Client: What surface of the target does the binder cover?

Consultant: The target is a phage protein from Sphingomonadaceae. The binder, an antibody Fv, covers a face of strands, the adjoining loops and the edge of a helix. Every structure and binding effect here is a computed prediction, with nothing measured.

Client: These are the sequences, with the heavy chain (HC) and light chain (LC) each numbered sequentially.

Target: MKFTIGRFDAATKTVPVTFEADGKMHTRDVNAVLTESGKHDRAATEARVNEVAAGVAHKFALGLLGNSVGEEQA

Starting design: VH: EVKLVESGGGLVQPGGSLTLSCATSGFTFRAFAMYWVRQTPEKRLEWVAYINVVNNRAYYSDAVKGRFTISRDNAKNTLFLQMSRLKSEDTAVYYCARDYSYILDYWGQGTSVTVSS VL: DVVMTQTPLSLPVSLGDQASISCRSSQSLVENDGENTLHWYLQKPGQSPKLLIYKASNRASGVPDRFSGSGSGTDFTLKISRVEAEDLGVYFCSQDYDEPLITFGGGTKLEIK

A model of the two together, with the target as the first chain:
Amino acid sequence: MKFTIGRFDAATKTVPVTFEADGKMHTRDVNAVLTESGKHDRAATEARVNEVAAGVAHKFALGLLGNSVGEEQA
Amino acid sequence: EVKLVESGGGLVQPGGSLTLSCATSGFTFRAFAMYWVRQTPEKRLEWVAYINVVNNRAYYSDAVKGRFTISRDNAKNTLFLQMSRLKSEDTAVYYCARDYSYILDYWGQGTSVTVSS
Amino acid sequence: DVVMTQTPLSLPVSLGDQASISCRSSQSLVENDGENTLHWYLQKPGQSPKLLIYKASNRASGVPDRFSGSGSGTDFTLKISRVEAEDLGVYFCSQDYDEPLITFGGGTKLEIK
Repeated sequence: MKFTIGRFDAATKTVPVTFEADGKMHTRDVNAVLTESGKHDRAATEARVNEVAAGVAHKFALGLLGNSVGEEQA
Repeated sequence: EVKLVESGGGLVQPGGSLTLSCATSGFTFRAFAMYWVRQTPEKRLEWVAYINVVNNRAYYSDAVKGRFTISRDNAKNTLFLQMSRLKSEDTAVYYCARDYSYILDYWGQGTSVTVSS
Repeated sequence: DVVMTQTPLSLPVSLGDQASISCRSSQSLVENDGENTLHWYLQKPGQSPKLLIYKASNRASGVPDRFSGSGSGTDFTLKISRVEAEDLGVYFCSQDYDEPLITFGGGTKLEIK
């Protein structure tokens, strides 16, 4: 499982994440982790994304999630 | 190979408009956030605009808010910068850049915009 | 806004010299995990900027080990142990502590004296 994390969005307090595996991809917002001062905590957010990645990988394997990478519908 | 190619620059009068394009290839474009960054004639680098992946939410530097619009067409793997009410201070080389893991890891060759009467 | 100050503006060297470039920020760039949101780019003549060092001290892929970054908080240094002709150009530091905002230093031109 590979993922790409985008920049923190202060309005939604999320980061956009694209998950990729086995020719499938899924993009969603993941709730960011903030410090006590309300600052985006990049390392803690990445740890949360790693946990989400396990669930996404499971759903990819079951066919419950994900679009084909680079595929266009005719 | 990751490629970013800007186009659409040119000479324009103050108050005029231009739209810049950044054609991309060699990566899954819709998975990456993108920046426009400009380099002034004094060679200073300034961020211009940023566009996210999921909701296409856009952010702008104070220098361009209300005048510039960043957008993307994921089906065509293309990033855009629509510029209006151009000022002489907007004269620069404009780069598109891919945002990956909090760094700008690939930059295009740039397209030159000159705002002069 | 975070202000990035680079010194010197111009750095004339002879090939084989050590070079040292300073970057200072108006506020701390250290993250909660101790990493710094400071990066270095090199713009060779006629080219666009290219990533050189990320998070203050990590060399990007393909960057020779004669380049080293150091510093934390507000004061950062890029060193080149033995300058080669391919190292000439303009060096920029950047910060992205308050993403998606990025600010760049004013640049340091490394040139042959």

The first trial is HC Tyr100Gln. What happens?

Consultant: The swap is predicted to be harmless, with no gain, so the starting design stays. The tyrosine in CDR-H3 rests against target Thr4, while glutamine only grazes it. That ring contact seems to contribute little.

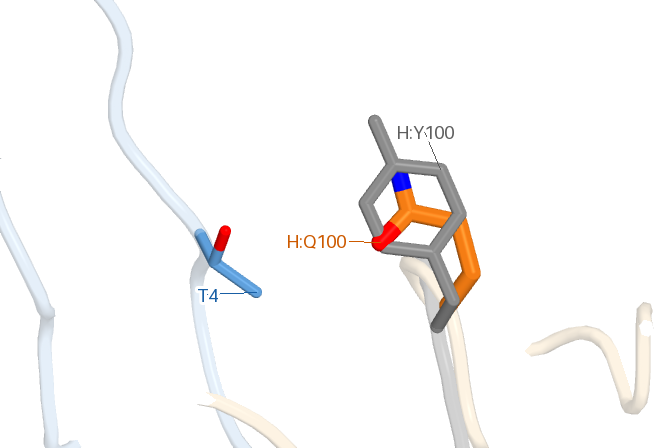
HC Tyr100Gln beside target Thr4, with the old side chain gray, the new one orange and target residues blue. In every panel, a dashed line is a polar contact in that particular model; a bond that most other predictions lack is treated as absent in the text.

Client: What about HC Val54Thr + HC Tyr102Phe?

Consultant: Predicted affinity is about the same, and neither swap is kept. In CDR-H2, threonine preserves valine's contacts with target Pro16 and Asp29 and adds a hydrogen bond to Asp29. In CDR-H3, phenylalanine still lies against target Arg7, His40 and Arg42, keeps the backbone hydrogen bond to Arg7, and also reaches Ile5. Those contacts evidently need no tyrosine hydroxyl, though the two swaps could offset each other.

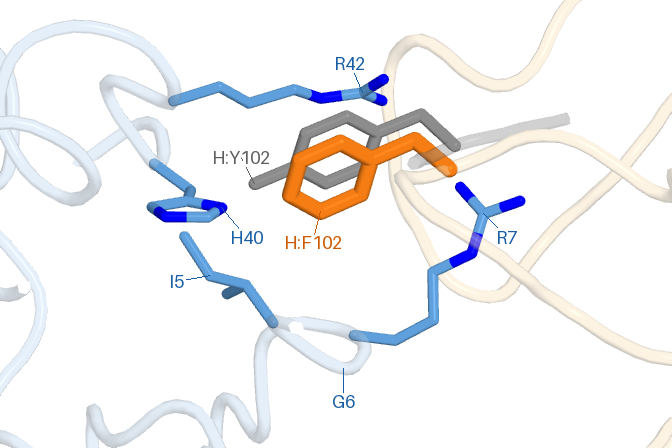
HC Tyr102Phe with target Ile5, Gly6, Arg7, His40 and Arg42.

Client: And LC Glu31Gln + LC Asp96Gly?

Consultant: The pair is strongly disfavored by the calculation, which cannot place the binder reliably. Originally, Glu31 in CDR-L1 forms a salt bridge with target Arg42. Asp96 in CDR-L3 bridges to both Arg7 and Arg42, and its backbone hydrogen-bonds to Arg42. Removing two negative charges beside these arginines is the likely cause, but I cannot divide the blame.

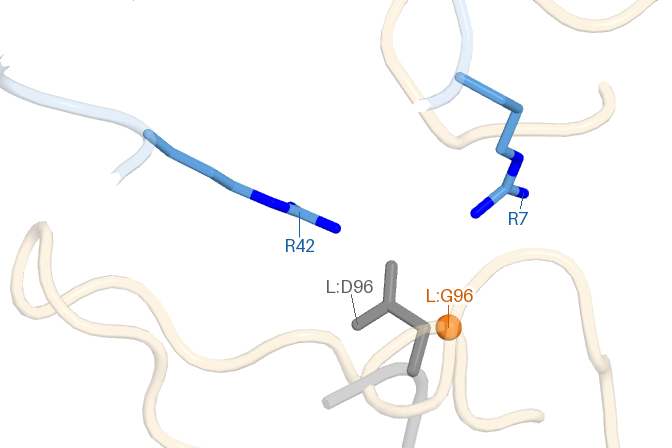
LC Asp96Gly with target Arg7 and Arg42.

Client: How does LC Glu99Ile fare?

Consultant: Predicted affinity is far lower, and no dependable complex emerges. This CDR-L3 glutamate forms salt bridges with target Arg7 and Arg42, hydrogen-bonds to His40 and touches Phe8. Isoleucine's side chain offers neither charge nor hydrogen bonds, so it probably leaves that polar cluster without a central partner.

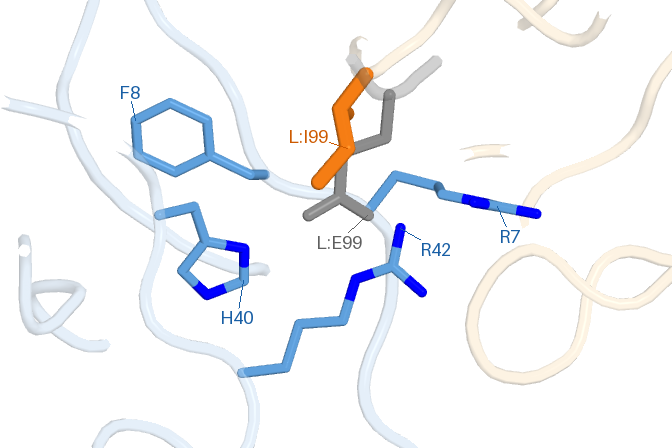
LC Glu99Ile laid onto the earlier design's pose, with target Arg7, Phe8, His40 and Arg42.

Client: What does HC Tyr50Lys do?

Consultant: It is predicted to impair binding severely, leaving the binder's position uncertain. The CDR-H2 tyrosine lies against target Arg7 and hydrogen-bonds to its backbone. Lysine removes the ring and would bring a positive charge near the arginine, and either change could be responsible.

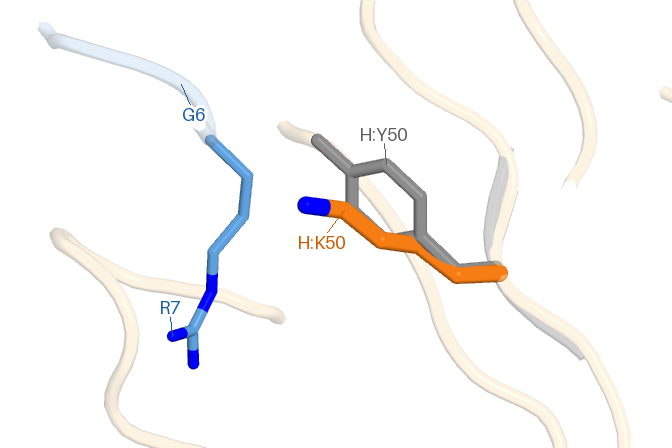
HC Tyr50Lys laid onto the earlier design's pose, with target Gly6 and Arg7.

Client: Next is HC Ala31Gly + HC Ser101Asn.

Consultant: This pair is predicted to improve binding and becomes the best design so far. In CDR-H1, alanine simply touches target Thr18, whereas glycine makes a backbone hydrogen bond to it. In CDR-H3, serine brushes target Ile5, and asparagine has no consistent contact in this model.

Elsewhere, HC Thr28 gains contact with target Val69, HC Val53 meets Thr27, and HC Arg30 hydrogen-bonds to the backbone of Ser68. HC Tyr102 loses target His40, and LC Glu99 loses its salt bridge to Arg7. Dropping the methyl group may let CDR-H1 settle closer, but neither swap is tested alone.

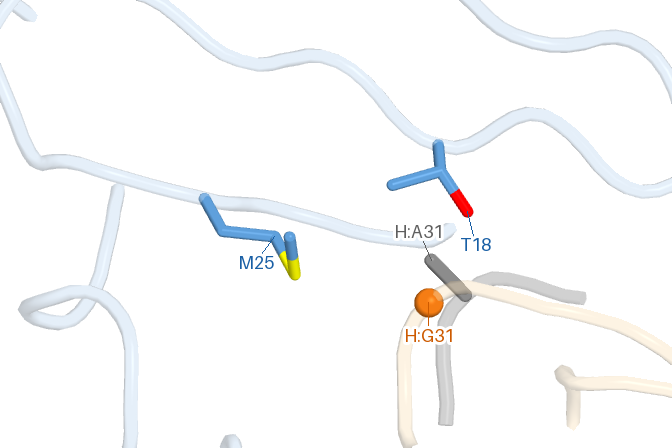
HC Ala31Gly with target Thr18 and Met25.

Client: On that design, what about HC Ile103Trp + LC Asn32Asp?

Consultant: Together they are predicted to be very harmful. Asn32 in CDR-L1 touches target Thr35 and hydrogen-bonds to Asp41. Aspartate instead puts a negative charge close to Asp41, so repulsion is plausible. Isoleucine and tryptophan at HC 103 both only skim target Arg7, although the larger ring might disturb CDR-H3. Added contacts from HC Tyr102 to target His40 and from LC Thr37 to Arg42 do not compensate.

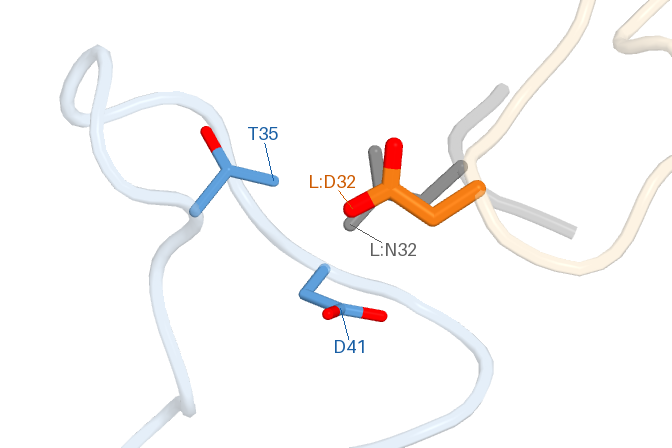
LC Asn32Asp with target Thr35 and Asp41.

Client: How about HC Phe32Tyr?

Consultant: The calculation is indifferent to it, and it is not kept. The CDR-H1 phenylalanine has no lasting target contact at this stage. Tyrosine reaches target Thr4, and HC Tyr102 regains His40, yet these extra contacts bring no predicted advantage.

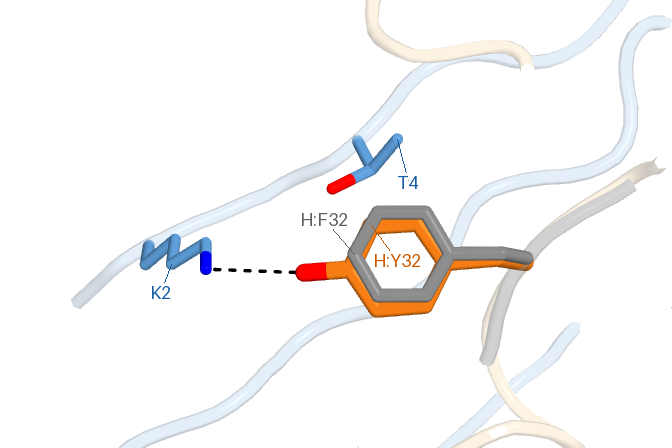
HC Phe32Tyr with target Lys2 and Thr4.

Client: And HC Asn52Ser?

Consultant: Predicted affinity is higher, making this the best design so far. Asparagine in CDR-H2 sits against target Pro16, while the shorter serine hardly reaches it, and HC Arg57 loses its salt bridge to target Asp9. The contacts do not explain the gain. A smaller side chain may ease crowding, but that is a guess.

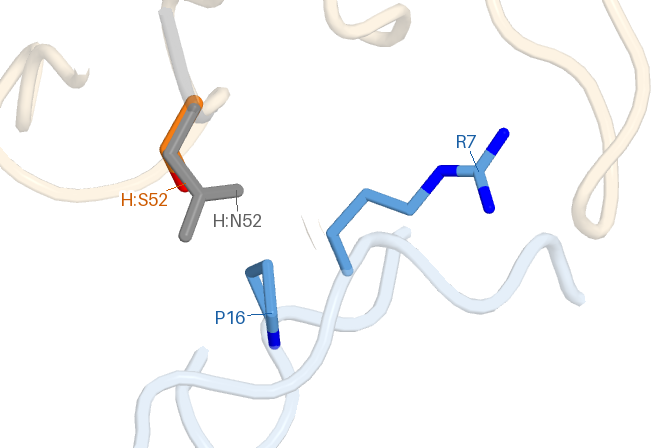
HC Asn52Ser with target Arg7 and Pro16.

Client: What comes of HC Asp99Tyr + LC Asn32Arg?

Consultant: The calculation heavily disfavors them. LC Arg32 turns the hydrogen bond with target Asp41 into a salt bridge, and bridges also appear from HC Arg57 to target Asp9 and from LC Glu31 to Arg42. However, Asp99 in CDR-H3 gives up its salt bridge to target Arg7, with tyrosine merely lying against Gly6 and Arg7. HC Tyr102 also loses its contact and backbone hydrogen bond with Arg7, and HC Asn101 loses a contact it has by now with target Thr4. I suspect the disruption around Arg7 outweighs the new bridges, though the swaps are not separated.

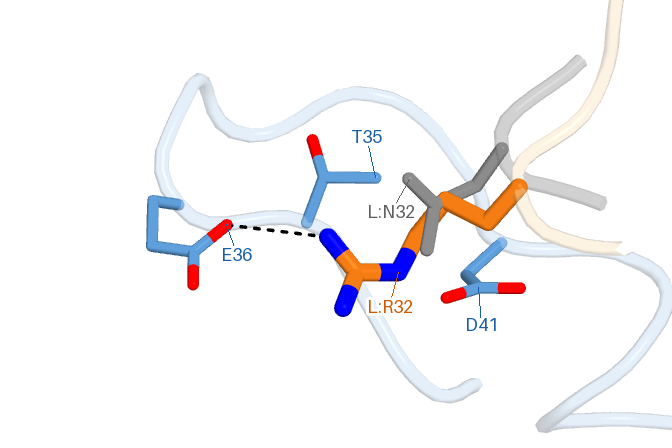
LC Asn32Arg with target Thr35, Glu36 and Asp41.

Client: What about HC Gly31Leu + HC Asp99Gln?

Consultant: Predicted affinity is much lower, with no trustworthy arrangement of the complex. Leucine adds bulk where glycine's backbone hydrogen-bonds to target Thr18, and neutral glutamine cannot reproduce aspartate's salt bridge to target Arg7. Crowding, lost charge or both could account for it.

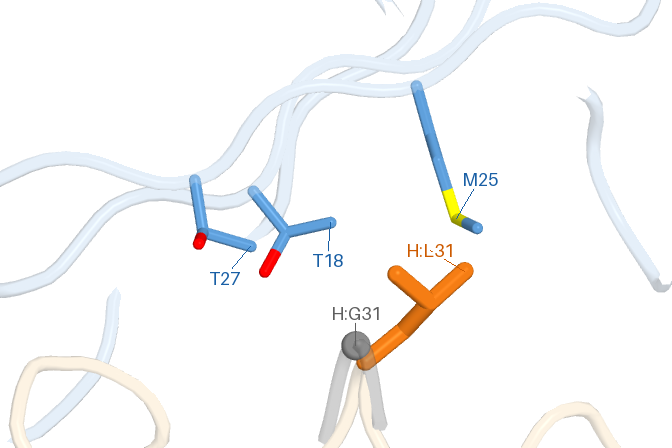
HC Gly31Leu with target Thr18, Met25 and Thr27.

Client: And HC Asp99Lys + LC Glu99Gln?

Consultant: These are predicted to impair binding greatly, and the binder finds no reliable placement. Lysine reverses the charge that pairs with target Arg7. LC Glu99 hydrogen-bonds to target His40 and the Phe8 backbone and forms a salt bridge with Arg42. Glutamine could still hydrogen-bond but lacks the charge. Both swaps probably make the binder a poorer match for the arginines.

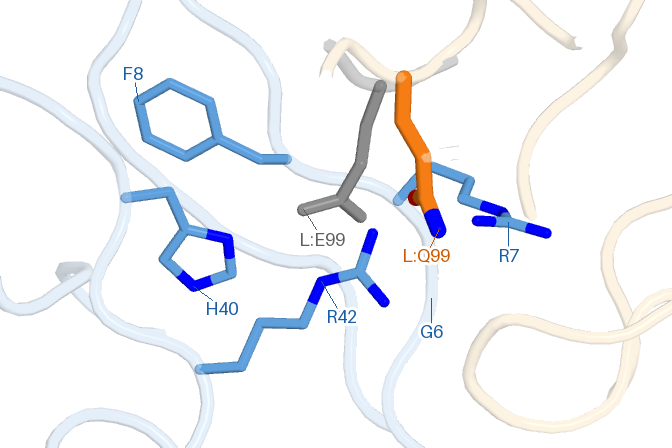
LC Glu99Gln laid onto the earlier design's pose, with target Gly6, Arg7, Phe8, His40 and Arg42.

Client: How does HC Phe32Tyr behave now that HC Ser52 is present?

Consultant: It is again predicted to be harmless, without earning a place. Phenylalanine makes a glancing contact with target Thr4, and tyrosine a fuller one. In both backgrounds, the two rings look interchangeable.

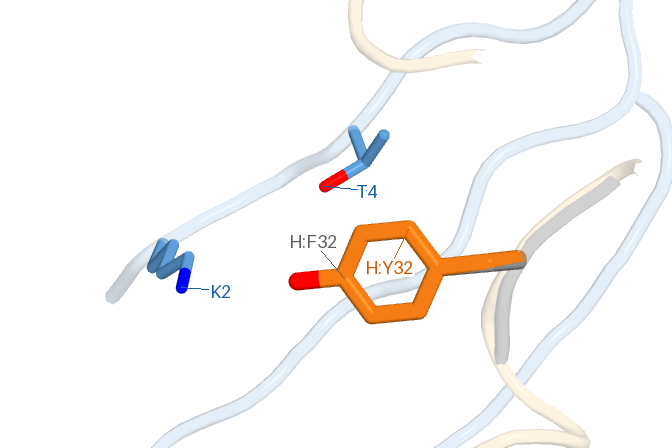
HC Phe32Tyr with target Lys2 and Thr4.

Client: What about LC Thr37Ser + LC Tyr97Thr?

Consultant: The pair is predicted to be helpful and gives the best design so far. In CDR-L1, threonine rests against target Arg42, whereas serine hydrogen-bonds to it. In CDR-L3, tyrosine touches target Lys39 and makes a backbone hydrogen bond to it, while threonine only brushes Arg42. LC Glu31 also loses a salt bridge to Lys39. Trading Lys39 contacts for a polar bond to Arg42 may be the benefit, but the credit belongs to the pair.

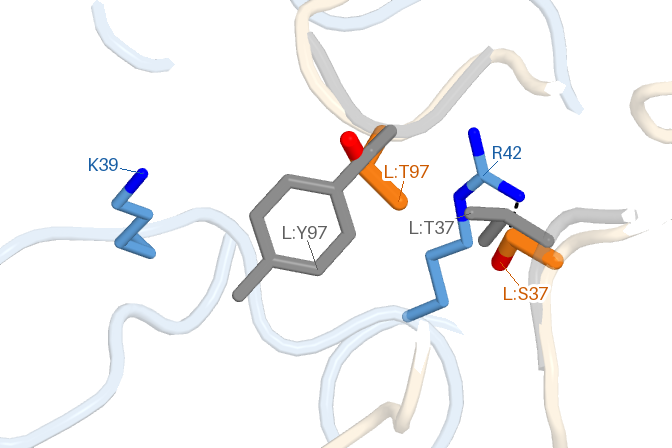
LC Tyr97Thr + LC Thr37Ser with target Lys39 and Arg42.

Client: And HC Ala33Asp + HC Ile103Val?

Consultant: Predicted affinity is essentially unchanged, so neither is adopted. Alanine in CDR-H1 has no regular target contact, while aspartate hydrogen-bonds to the backbone of target Arg7. Valine, like isoleucine, only skims Arg7. HC Arg57 gains contact with target Asp9, and the HC Ala75 backbone bonds to Glu72. Meanwhile, HC Tyr35 loses contact with target Arg7, and HC Asn101 loses Thr4 and a hydrogen bond to the Ile5 backbone. These gains and losses may cancel.

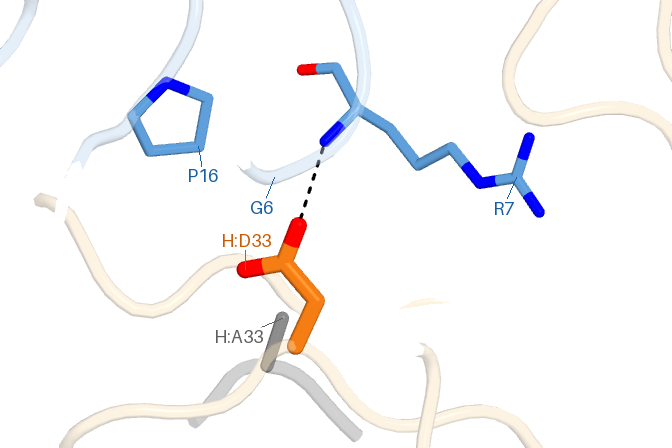
HC Ala33Asp with target Gly6, Arg7 and Pro16.

Client: Which design is best overall?

Consultant: The one carrying HC Ala31Gly + HC Asn52Ser + HC Ser101Asn + LC Thr37Ser + LC Tyr97Thr. Its predicted binding is far better than the starting design's, although the modelled interface is only moderately certain.

Final design: VH: EVKLVESGGGLVQPGGSLTLSCATSGFTFRGFAMYWVRQTPEKRLEWVAYISVVNNRAYYSDAVKGRFTISRDNAKNTLFLQMSRLKSEDTAVYYCARDYNYILDYWGQGTSVTVSS VL: DVVMTQTPLSLPVSLGDQASISCRSSQSLVENDGENSLHWYLQKPGQSPKLLIYKASNRASGVPDRFSGSGSGTDFTLKISRVEAEDLGVYFCSQDTDEPLITFGGGTKLEIK

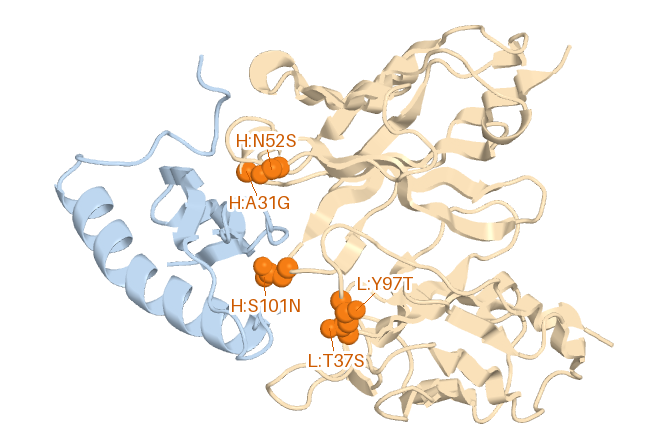
The whole final complex, with the target pale blue, the binder pale orange and side chains that differ from the start as orange spheres.

Client: So what does this target want from a binder?

Consultant: The predictions favor acidic partners for target Arg7 and Arg42: HC Asp99 and LC Glu31, Asp96 and Glu99. Every trial removing any of them is strongly disfavored, though only LC Glu99 is changed alone. The models also favor keeping HC Tyr50 against Arg7, and accept either tyrosine or phenylalanine at HC 102. Opposite target Asp41, neutral LC Asn32 is the safer choice, since both charged replacements occur in disfavored pairs.

Around that core, the calculation favors small side chains: serine at HC 52 near target Pro16, glycine at HC 31 near Thr18 together with HC Asn101, and serine at LC 37 near Arg42 together with LC Thr97. The swaps at HC 32 and HC 100, beside target Thr4, make little predicted difference. The predictions argue against stripping negative charge from around the two arginines or putting lysine beside Arg7, and suggest caution with bulk at HC 31 and HC 103.